Side-chain swaps in a minibinder against a DUF86 domain-containing protein

The target was a DUF86 domain-containing protein from Microbacteriaceae, and the sequence used may represent one domain of it. The site was a largely helical surface with adjoining loops, where hydrophobic side chains lay among polar and charged ones.

Target sequence: MRASDRIDGLLDDLEQTLHSADQLVARGREAFDADFTVRLAFEALSNRVGEATKRLVQLDPDLFTETEWTFASRHRDKVVHHYNSIDVEVLWSTVATHFPRLRELAHSKRPR

Starting minibinder, 91 residues: MSKEEMAMFLQLIFLAILIIGVERGIISEDRADELMEKFQRLLKEARGVLDEVAELLRKLADRVRSGELTLEDVERFLEEVARRAEESRAS

Backbone model:
Amino acid sequence: MRASDRIDGLLDDLEQTLHSADQLVARGREAFDADFTVRLAFEALSNRVGEATKRLVQLDPDLFTETEWTFASRHRDKVVHHYNSIDVEVLWSTVATHFPRLRELAHSKRPR
Amino acid sequence: MSKEEMAMFLQLIFLAILIIGVERGIISEDRADELMEKFQRLLKEARGVLDEVAELLRKLADRVRSGELTLEDVERFLEEVARRAEESRAS
């Protein structure tokens, strides 16, 4: 598999994951606060997004230069190592405010 | 929420539970991969009972939150999902 094909596959997966994040955010902060399983889903989203962004930067560091990519991977590193201790406000704000920008960036990397 | 959206949501929750189980040392990484693949296959068969799967998963998540999660809890969860999927297909 060519590197460009691998990047396209990772971007496909990332855009789908970020779409799912938007759907969960749209259900509102109240759902997030009231339901532990929603918070678990946010943590899993953070893990998937961070892994994909880390891999994309590794495959083509000259293409994925924006700080949003490294922010996402650093956020994931915190989530993976501190799953029960991450600040819920940080978790919410990352998925609710930073992931939409990352989704725009991911879409912009698709020249179509 | 569509069935596809619900199924993806349940997969995210289960993935997070497995990651926590690995971090706590109760589930090996290789075992967690096997359990995740099994859940994904079972969810394809469980499309008719996703509300029941969600309730079972909430009970499993309660064990995570209390710090009492065990590998047996996860295995029993998957057995129950399989049983509900079987019953749905037979009806």

Nothing was measured in a lab: the structures were predicted, and each effect was judged from the computed interface.

The starting binder met the target mainly through helix 1, from Glu5 to Glu23, while helix 3 reached the area around the target's Asp35 and Phe36. Each variant made one swap in the reference, meaning the best design up to that point, and was compared with it. The starting design was the first reference.

Glu23Arg, in helix 1, left predicted binding about the same. The glutamate had rested against the target's His81. The arginine lay against the target's Val80 and Tyr83 instead, but brought its positive charge near that of Arg76, and the binder's Ala16 and Ile19 lost their contact with Tyr83. The gains and losses may have cancelled, and the swap was not kept.

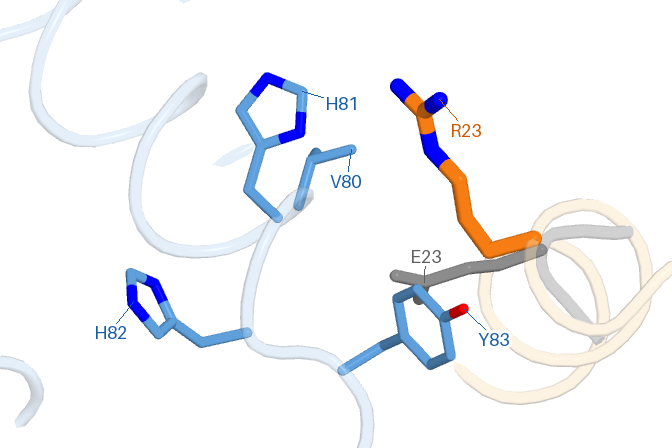
Glu23Arg, with the old side chain in gray, the new one in orange, and the target's Val80, His81, His82 and Tyr83 in blue. Here and below, any dashes link polar atoms that lie close in one sampled model; a bond that most other predictions lack is treated as absent in the text.

With Ile13Val, also in helix 1, predicted binding was stronger. Isoleucine had touched the target's Thr37, whereas valine touched both Thr37 and Leu40, and the binder's Phe9 now reached Thr37 as well. Valine has the same branched, hydrophobic character with one carbon fewer, so the smaller side chain probably let the helix settle more snugly against the target. This variant became the reference.

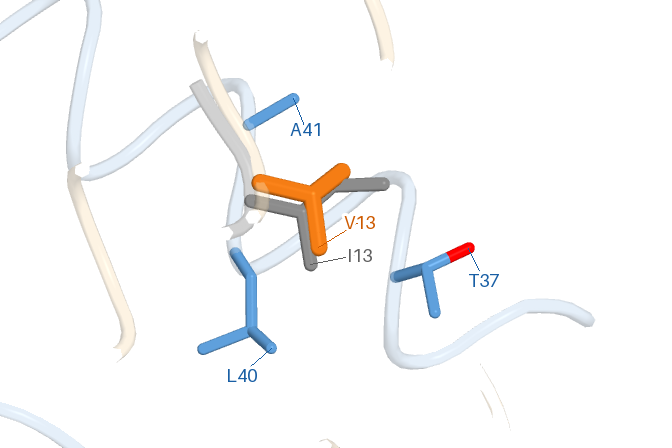
Ile13Val beside the target's Thr37, Leu40 and Ala41.

Leu15Glu, two residues further along, came out ahead in the prediction. Leucine had lain against the target's Ala44 and Arg48. Glutamate preserved those contacts and added a salt bridge to Arg48, which also came into contact with the binder's Leu12. The likely advantage was that glutamate could pack with its short carbon stem while pairing its negative tip with the arginine's positive charge. The reference now carried both Val13 and Glu15.

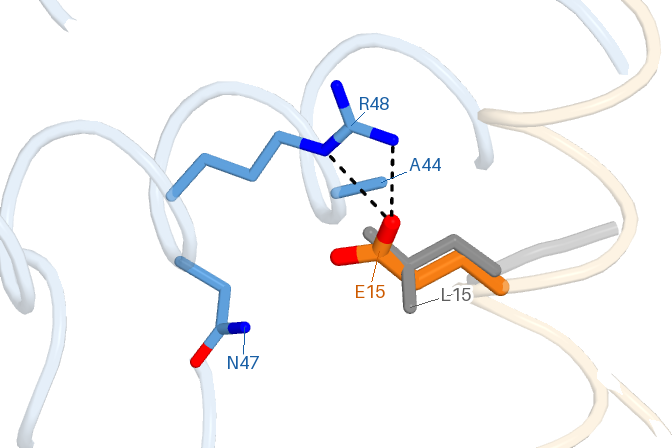
Leu15Glu with the target's Ala44, Asn47 and Arg48.

Ala61Gly, in helix 3, made little difference to computed binding. The alanine's methyl group had sat against the target's Phe36, and glycine, which has no side chain, only grazed that residue. This small hydrophobic contact seemed to contribute little by itself. The reference kept Ala61.

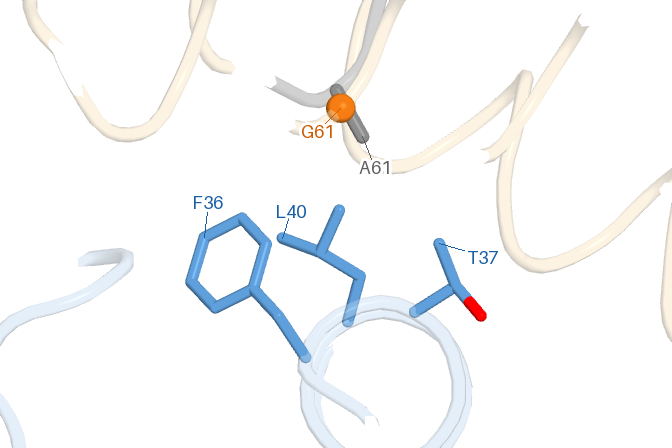
Ala61Gly near the target's Phe36, Thr37 and Leu40.

The Ala16Gln variant was predicted to bind about as well as the reference. In the middle of helix 1, alanine had fitted against the target's Leu40 and Tyr83. Glutamine lay along Leu40, Glu43 and Ala44 and formed hydrogen bonds to Glu43, Asn47 and the backbone of Ala44. Meanwhile the binder's Glu15 lost contact with Ala44, and its Ile19 and Ile20 came away from Tyr83. The new bonds may only have repaid the lost packing and the cost of taking a polar group out of water. Alanine stayed.

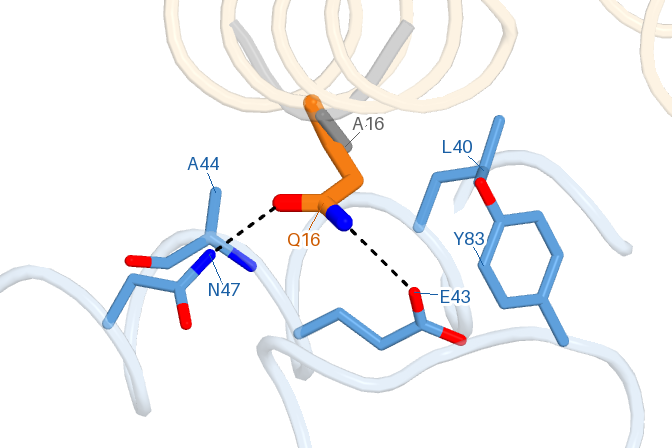
Ala16Gln among the target's Leu40, Glu43, Ala44, Asn47 and Tyr83.

Ala7Met came out level in the prediction. Although the position belonged to helix 1, neither side chain made lasting contact with the target. The extra hydrophobic surface apparently had nothing to bury itself against, and the swap was set aside.

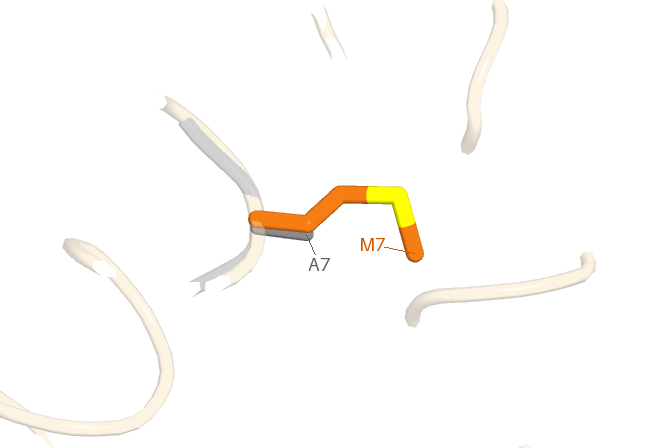
Ala7Met, with no target residue near enough to be drawn.

Next door, Met8Gln left computed binding essentially unchanged. Methionine had only brushed the target's Ser20 and Arg48, and glutamine brushed Ser20 alone. With so little contact at stake, the choice between a hydrophobic and a polar side chain seemed unimportant. Met8 was retained.

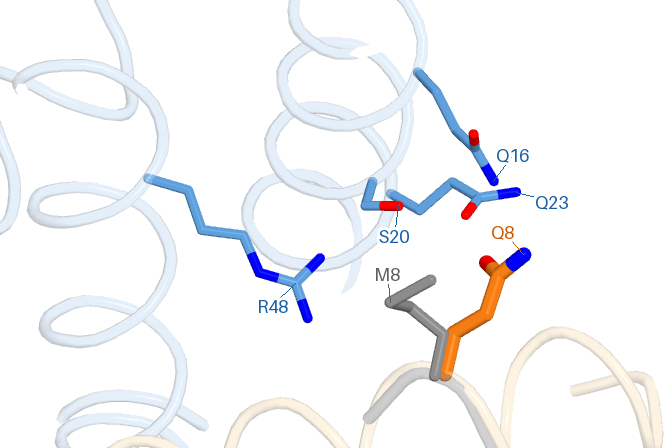
Met8Gln with the target's Gln16, Ser20, Gln23 and Arg48.

Arg65Glu reversed a charge in helix 3, and predicted binding held steady. Both side chains leaned on the target's Phe36, but the arginine had also been close to the target's positively charged Arg39. Removing such a pairing can relieve repulsion. Here the glutamate formed no salt bridge in its place, and the original repulsion may have been mild. The reference kept Arg65.

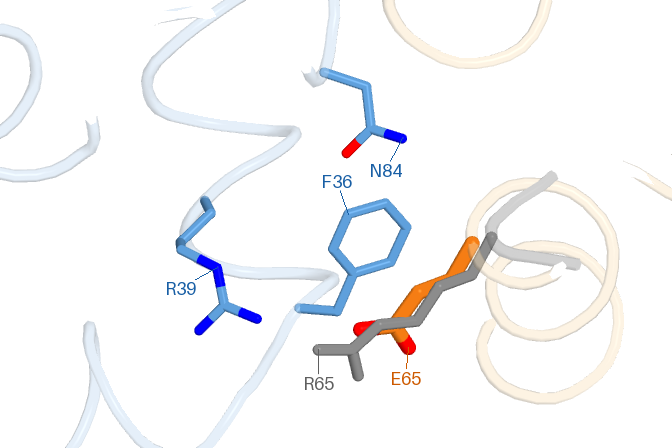
Arg65Glu beside the target's Phe36, Arg39 and Asn84.

Glu23Lys was predicted to bind neither better nor worse. In this reference, Glu23 only skimmed the target's stretch from Val80 to Tyr83, and lysine skimmed just Val80. This part of helix 1 appeared too loosely engaged for the sign of its charge to matter, and the swap was not carried forward.

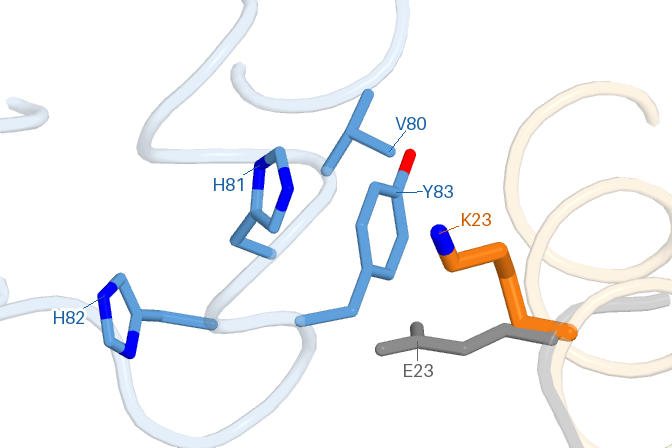
Glu23Lys near the target's Val80, His81, His82 and Tyr83.

After Arg58Ala, in helix 3, computed binding stayed about where it was. The swap removed a salt bridge to the target's Asp35 and left only a glancing contact with Thr37. A salt bridge can be worth little when water competes well for both charges, which may have been the case at this target loop. Arg58 remained in the reference.

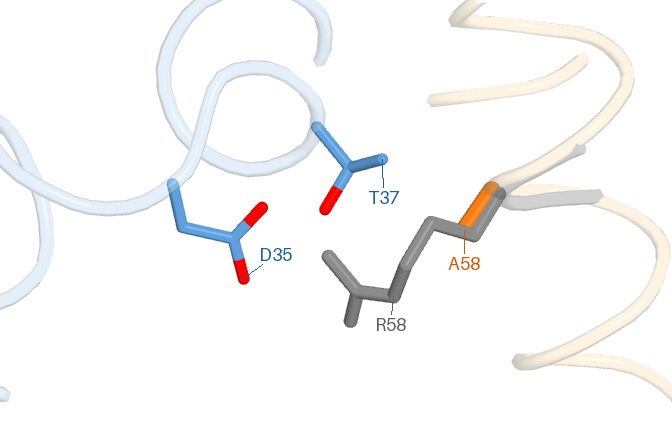
Arg58Ala with the target's Asp35 and Thr37.

Met1Lys, in the loop at the binder's N terminus, had no clear effect on predicted binding. Methionine had rested on the target's Arg27, while lysine found no stable partner. Further along, the binder's Ile20 gained contact with the target's Asn84. Chain ends are often mobile, so the methionine's contact may have been cheap to lose. The swap was not adopted.

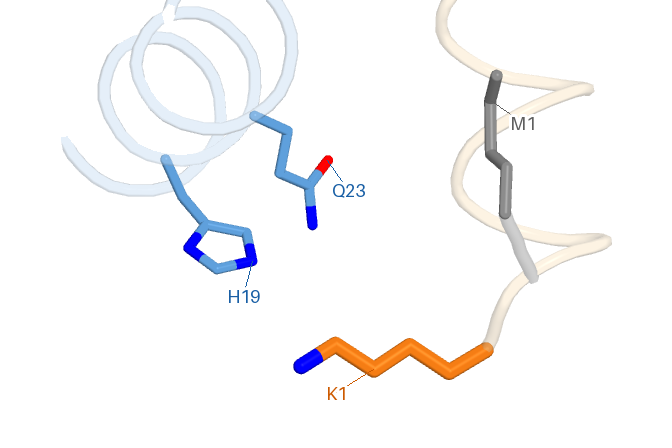
Met1Lys, with the old binder laid onto the new pose, near the target's His19 and Gln23.

Arg58Lys came out even with the reference in the prediction. Lysine preserved the positive charge but not the salt bridge, making only faint contact with the target's Asp35 and Thr37. As with alanine, the result suggested that the bridge was dispensable, and the reference did not change.

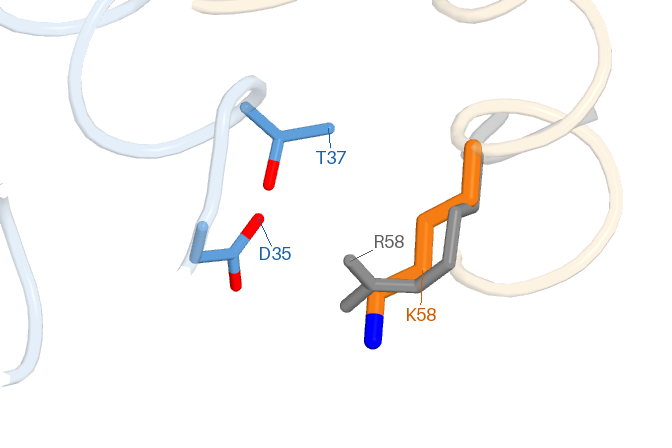
Arg58Lys beside the target's Asp35 and Thr37.

With Glu5Gln, early in helix 1, predicted binding was much the same. Glutamate had both touched the target's Gln23 and formed a hydrogen bond with it. Glutamine, similar in shape but neutral, kept the touch without the bond, so that bond probably added little. Glu5 was kept.

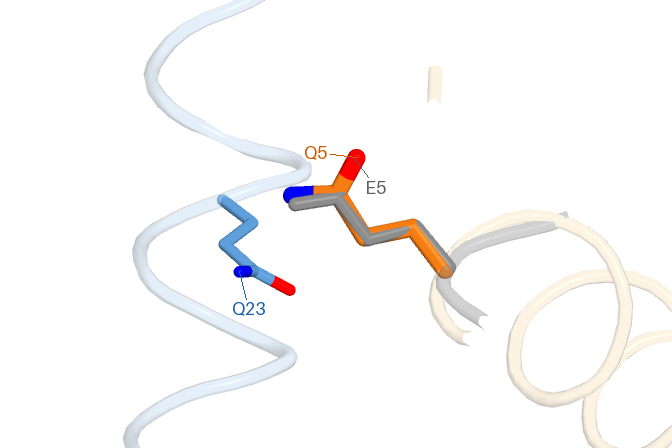
Glu5Gln next to the target's Gln23.

Arg58His did not noticeably move computed binding. In place of the arginine's salt bridge, histidine sat against the target's Asp35 and Thr37 and formed hydrogen bonds to both. Quite different contacts at this position had now given similar predictions, a reminder that a well-connected side chain need not be an important one. Arginine stayed.

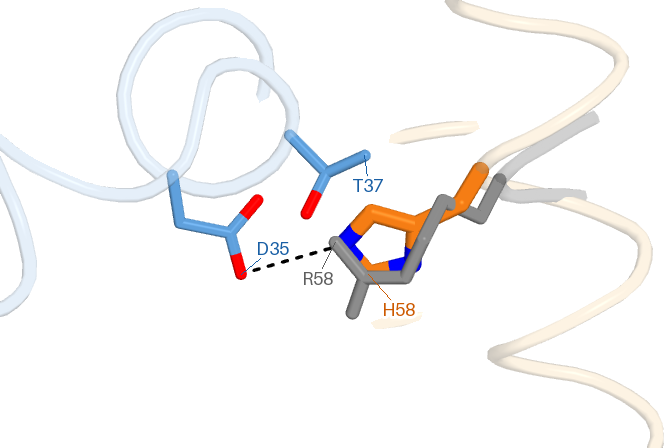
Arg58His with the target's Asp35 and Thr37.

The Glu23Val variant was on a par with the reference in the prediction. The glutamate's light contacts with the target's Val80 through Tyr83 gave way to an equally light one with Val80. A hydrophobic side chain generally helps by becoming buried, and valine seemed to lie too far out for that. It was not kept.

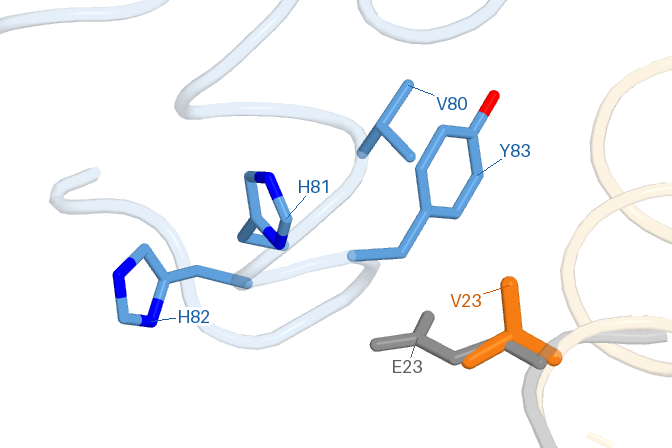
Glu23Val alongside the target's Val80, His81, His82 and Tyr83.

With Glu15Asn, in helix 1, computed binding went down. Glutamate had fitted against the target's Ala44 and Arg48 and formed a salt bridge with the latter, whereas the shorter, uncharged asparagine hardly reached either. Leucine had offered packing without charge, and asparagine offered little packing and no charge, which suggested that glutamate succeeded by combining the two. This swap changed length and charge together, so their shares could not be separated. The reference kept Glu15.

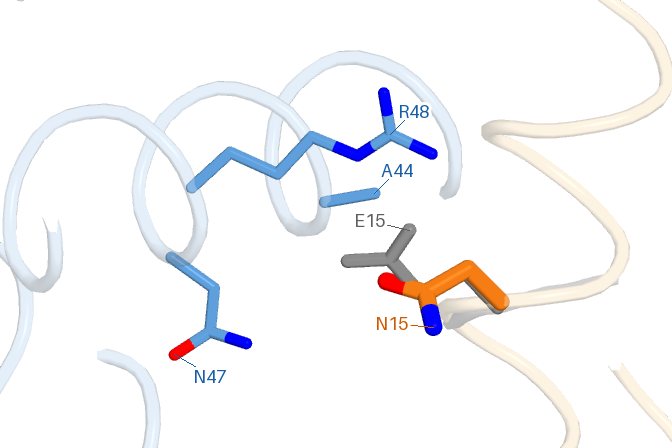
Glu15Asn with the target's Ala44, Asn47 and Arg48.

Phe9Leu, in helix 1, left predicted binding roughly unchanged. The phenylalanine ring had spread across the target's Leu24, Thr37, Val38 and Ala41, and leucine reached only Leu24. Elsewhere, the binder's Met8 settled against the target's Ser20, while its Glu5 no longer packed against Gln23. These contacts did not clearly explain why the ring could be spared. Phe9 stayed.

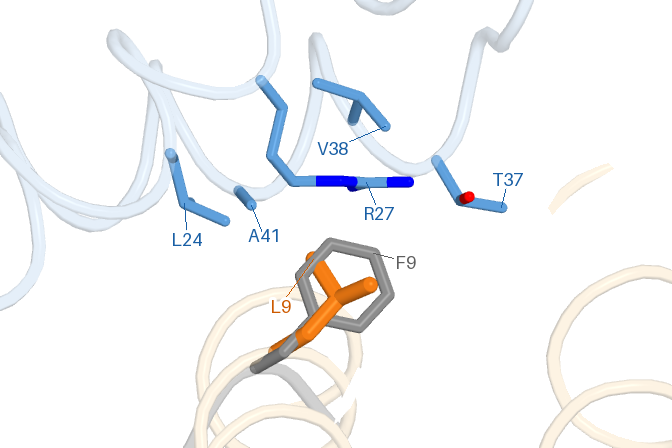
Phe9Leu among the target's Leu24, Arg27, Thr37, Val38 and Ala41.

The Phe9Ile variant was predicted to bind worse. Like leucine, isoleucine held on to the target's Leu24 and lost Thr37, Val38 and Ala41, so that loss alone could not account for the different outcomes. Isoleucine branches right beside the backbone and may have fitted this spot in the helix less comfortably. The variant also lacked the extra Met8 contact seen with leucine. The swap was discarded.

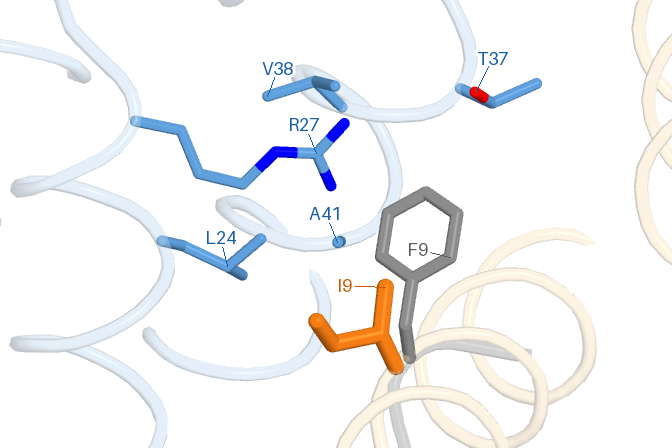
Phe9Ile among the target's Leu24, Arg27, Thr37, Val38 and Ala41.

Met1Pro came out neither ahead nor behind in the prediction. Proline gave up the methionine's contact with the target's Arg27 and made no persistent one of its own. Together with the lysine variant, this suggested that the binder's first residue mattered little. Met1 was retained.

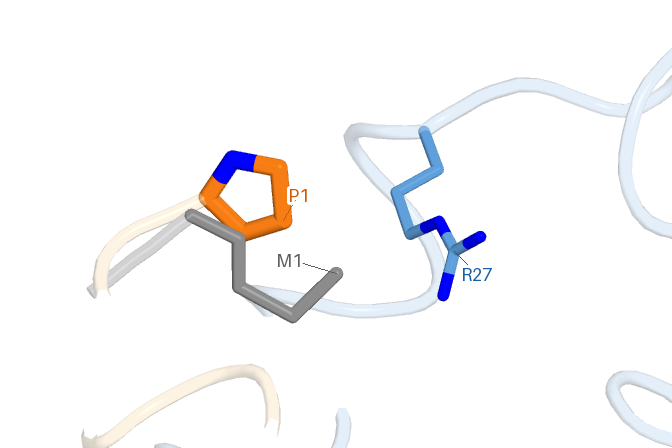
Met1Pro near the target's Arg27.

The best design overall was the reference carrying Ile13Val and Leu15Glu. Its predicted binding was far stronger than that of the starting design, and its interface was modelled with confidence.

Final sequence: MSKEEMAMFLQLVFEAILIIGVERGIISEDRADELMEKFQRLLKEARGVLDEVAELLRKLADRVRSGELTLEDVERFLEEVARRAEESRAS

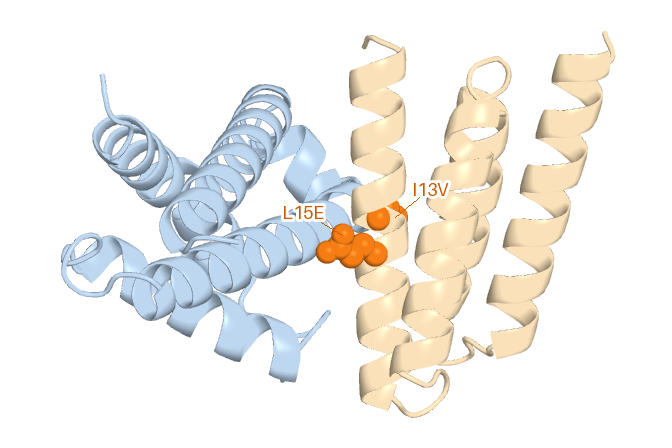
The whole final complex, with the target in pale blue, the binder in pale orange, and the side chains changed by Ile13Val and Leu15Glu as orange spheres.

Taken together, the predictions favored a binder that laid a mostly hydrophobic helix across the target, with an acidic side chain placed to meet the target's Arg48. The clearest preferences were at binder positions 9, 13 and 15. Position 15 did best with glutamate, which could both pack against Arg48 and pair with its charge. Position 13 favored the compact valine over isoleucine against the target's Thr37 and Leu40. Position 9, by the target's Leu24, accepted phenylalanine or leucine.

The binder's Leu12, Ala16, Ile17, Ile19 and Ile20 completed that face, covering the target's helix from Leu40 to Arg48 and its Tyr83. Of these, only Ala16 was varied, with glutamine giving no predicted gain, so the case for hydrophobic side chains at the others rested on modelled contacts alone. Binder positions 1, 5, 7, 8, 23, 58, 61 and 65 tolerated every swap tried, and changing charges or adding hydrogen bonds among them brought no computed benefit. The choices the predictions argued against were isoleucine at position 9 or 13, and an uncharged leucine or asparagine in place of the glutamate facing the target's Arg48.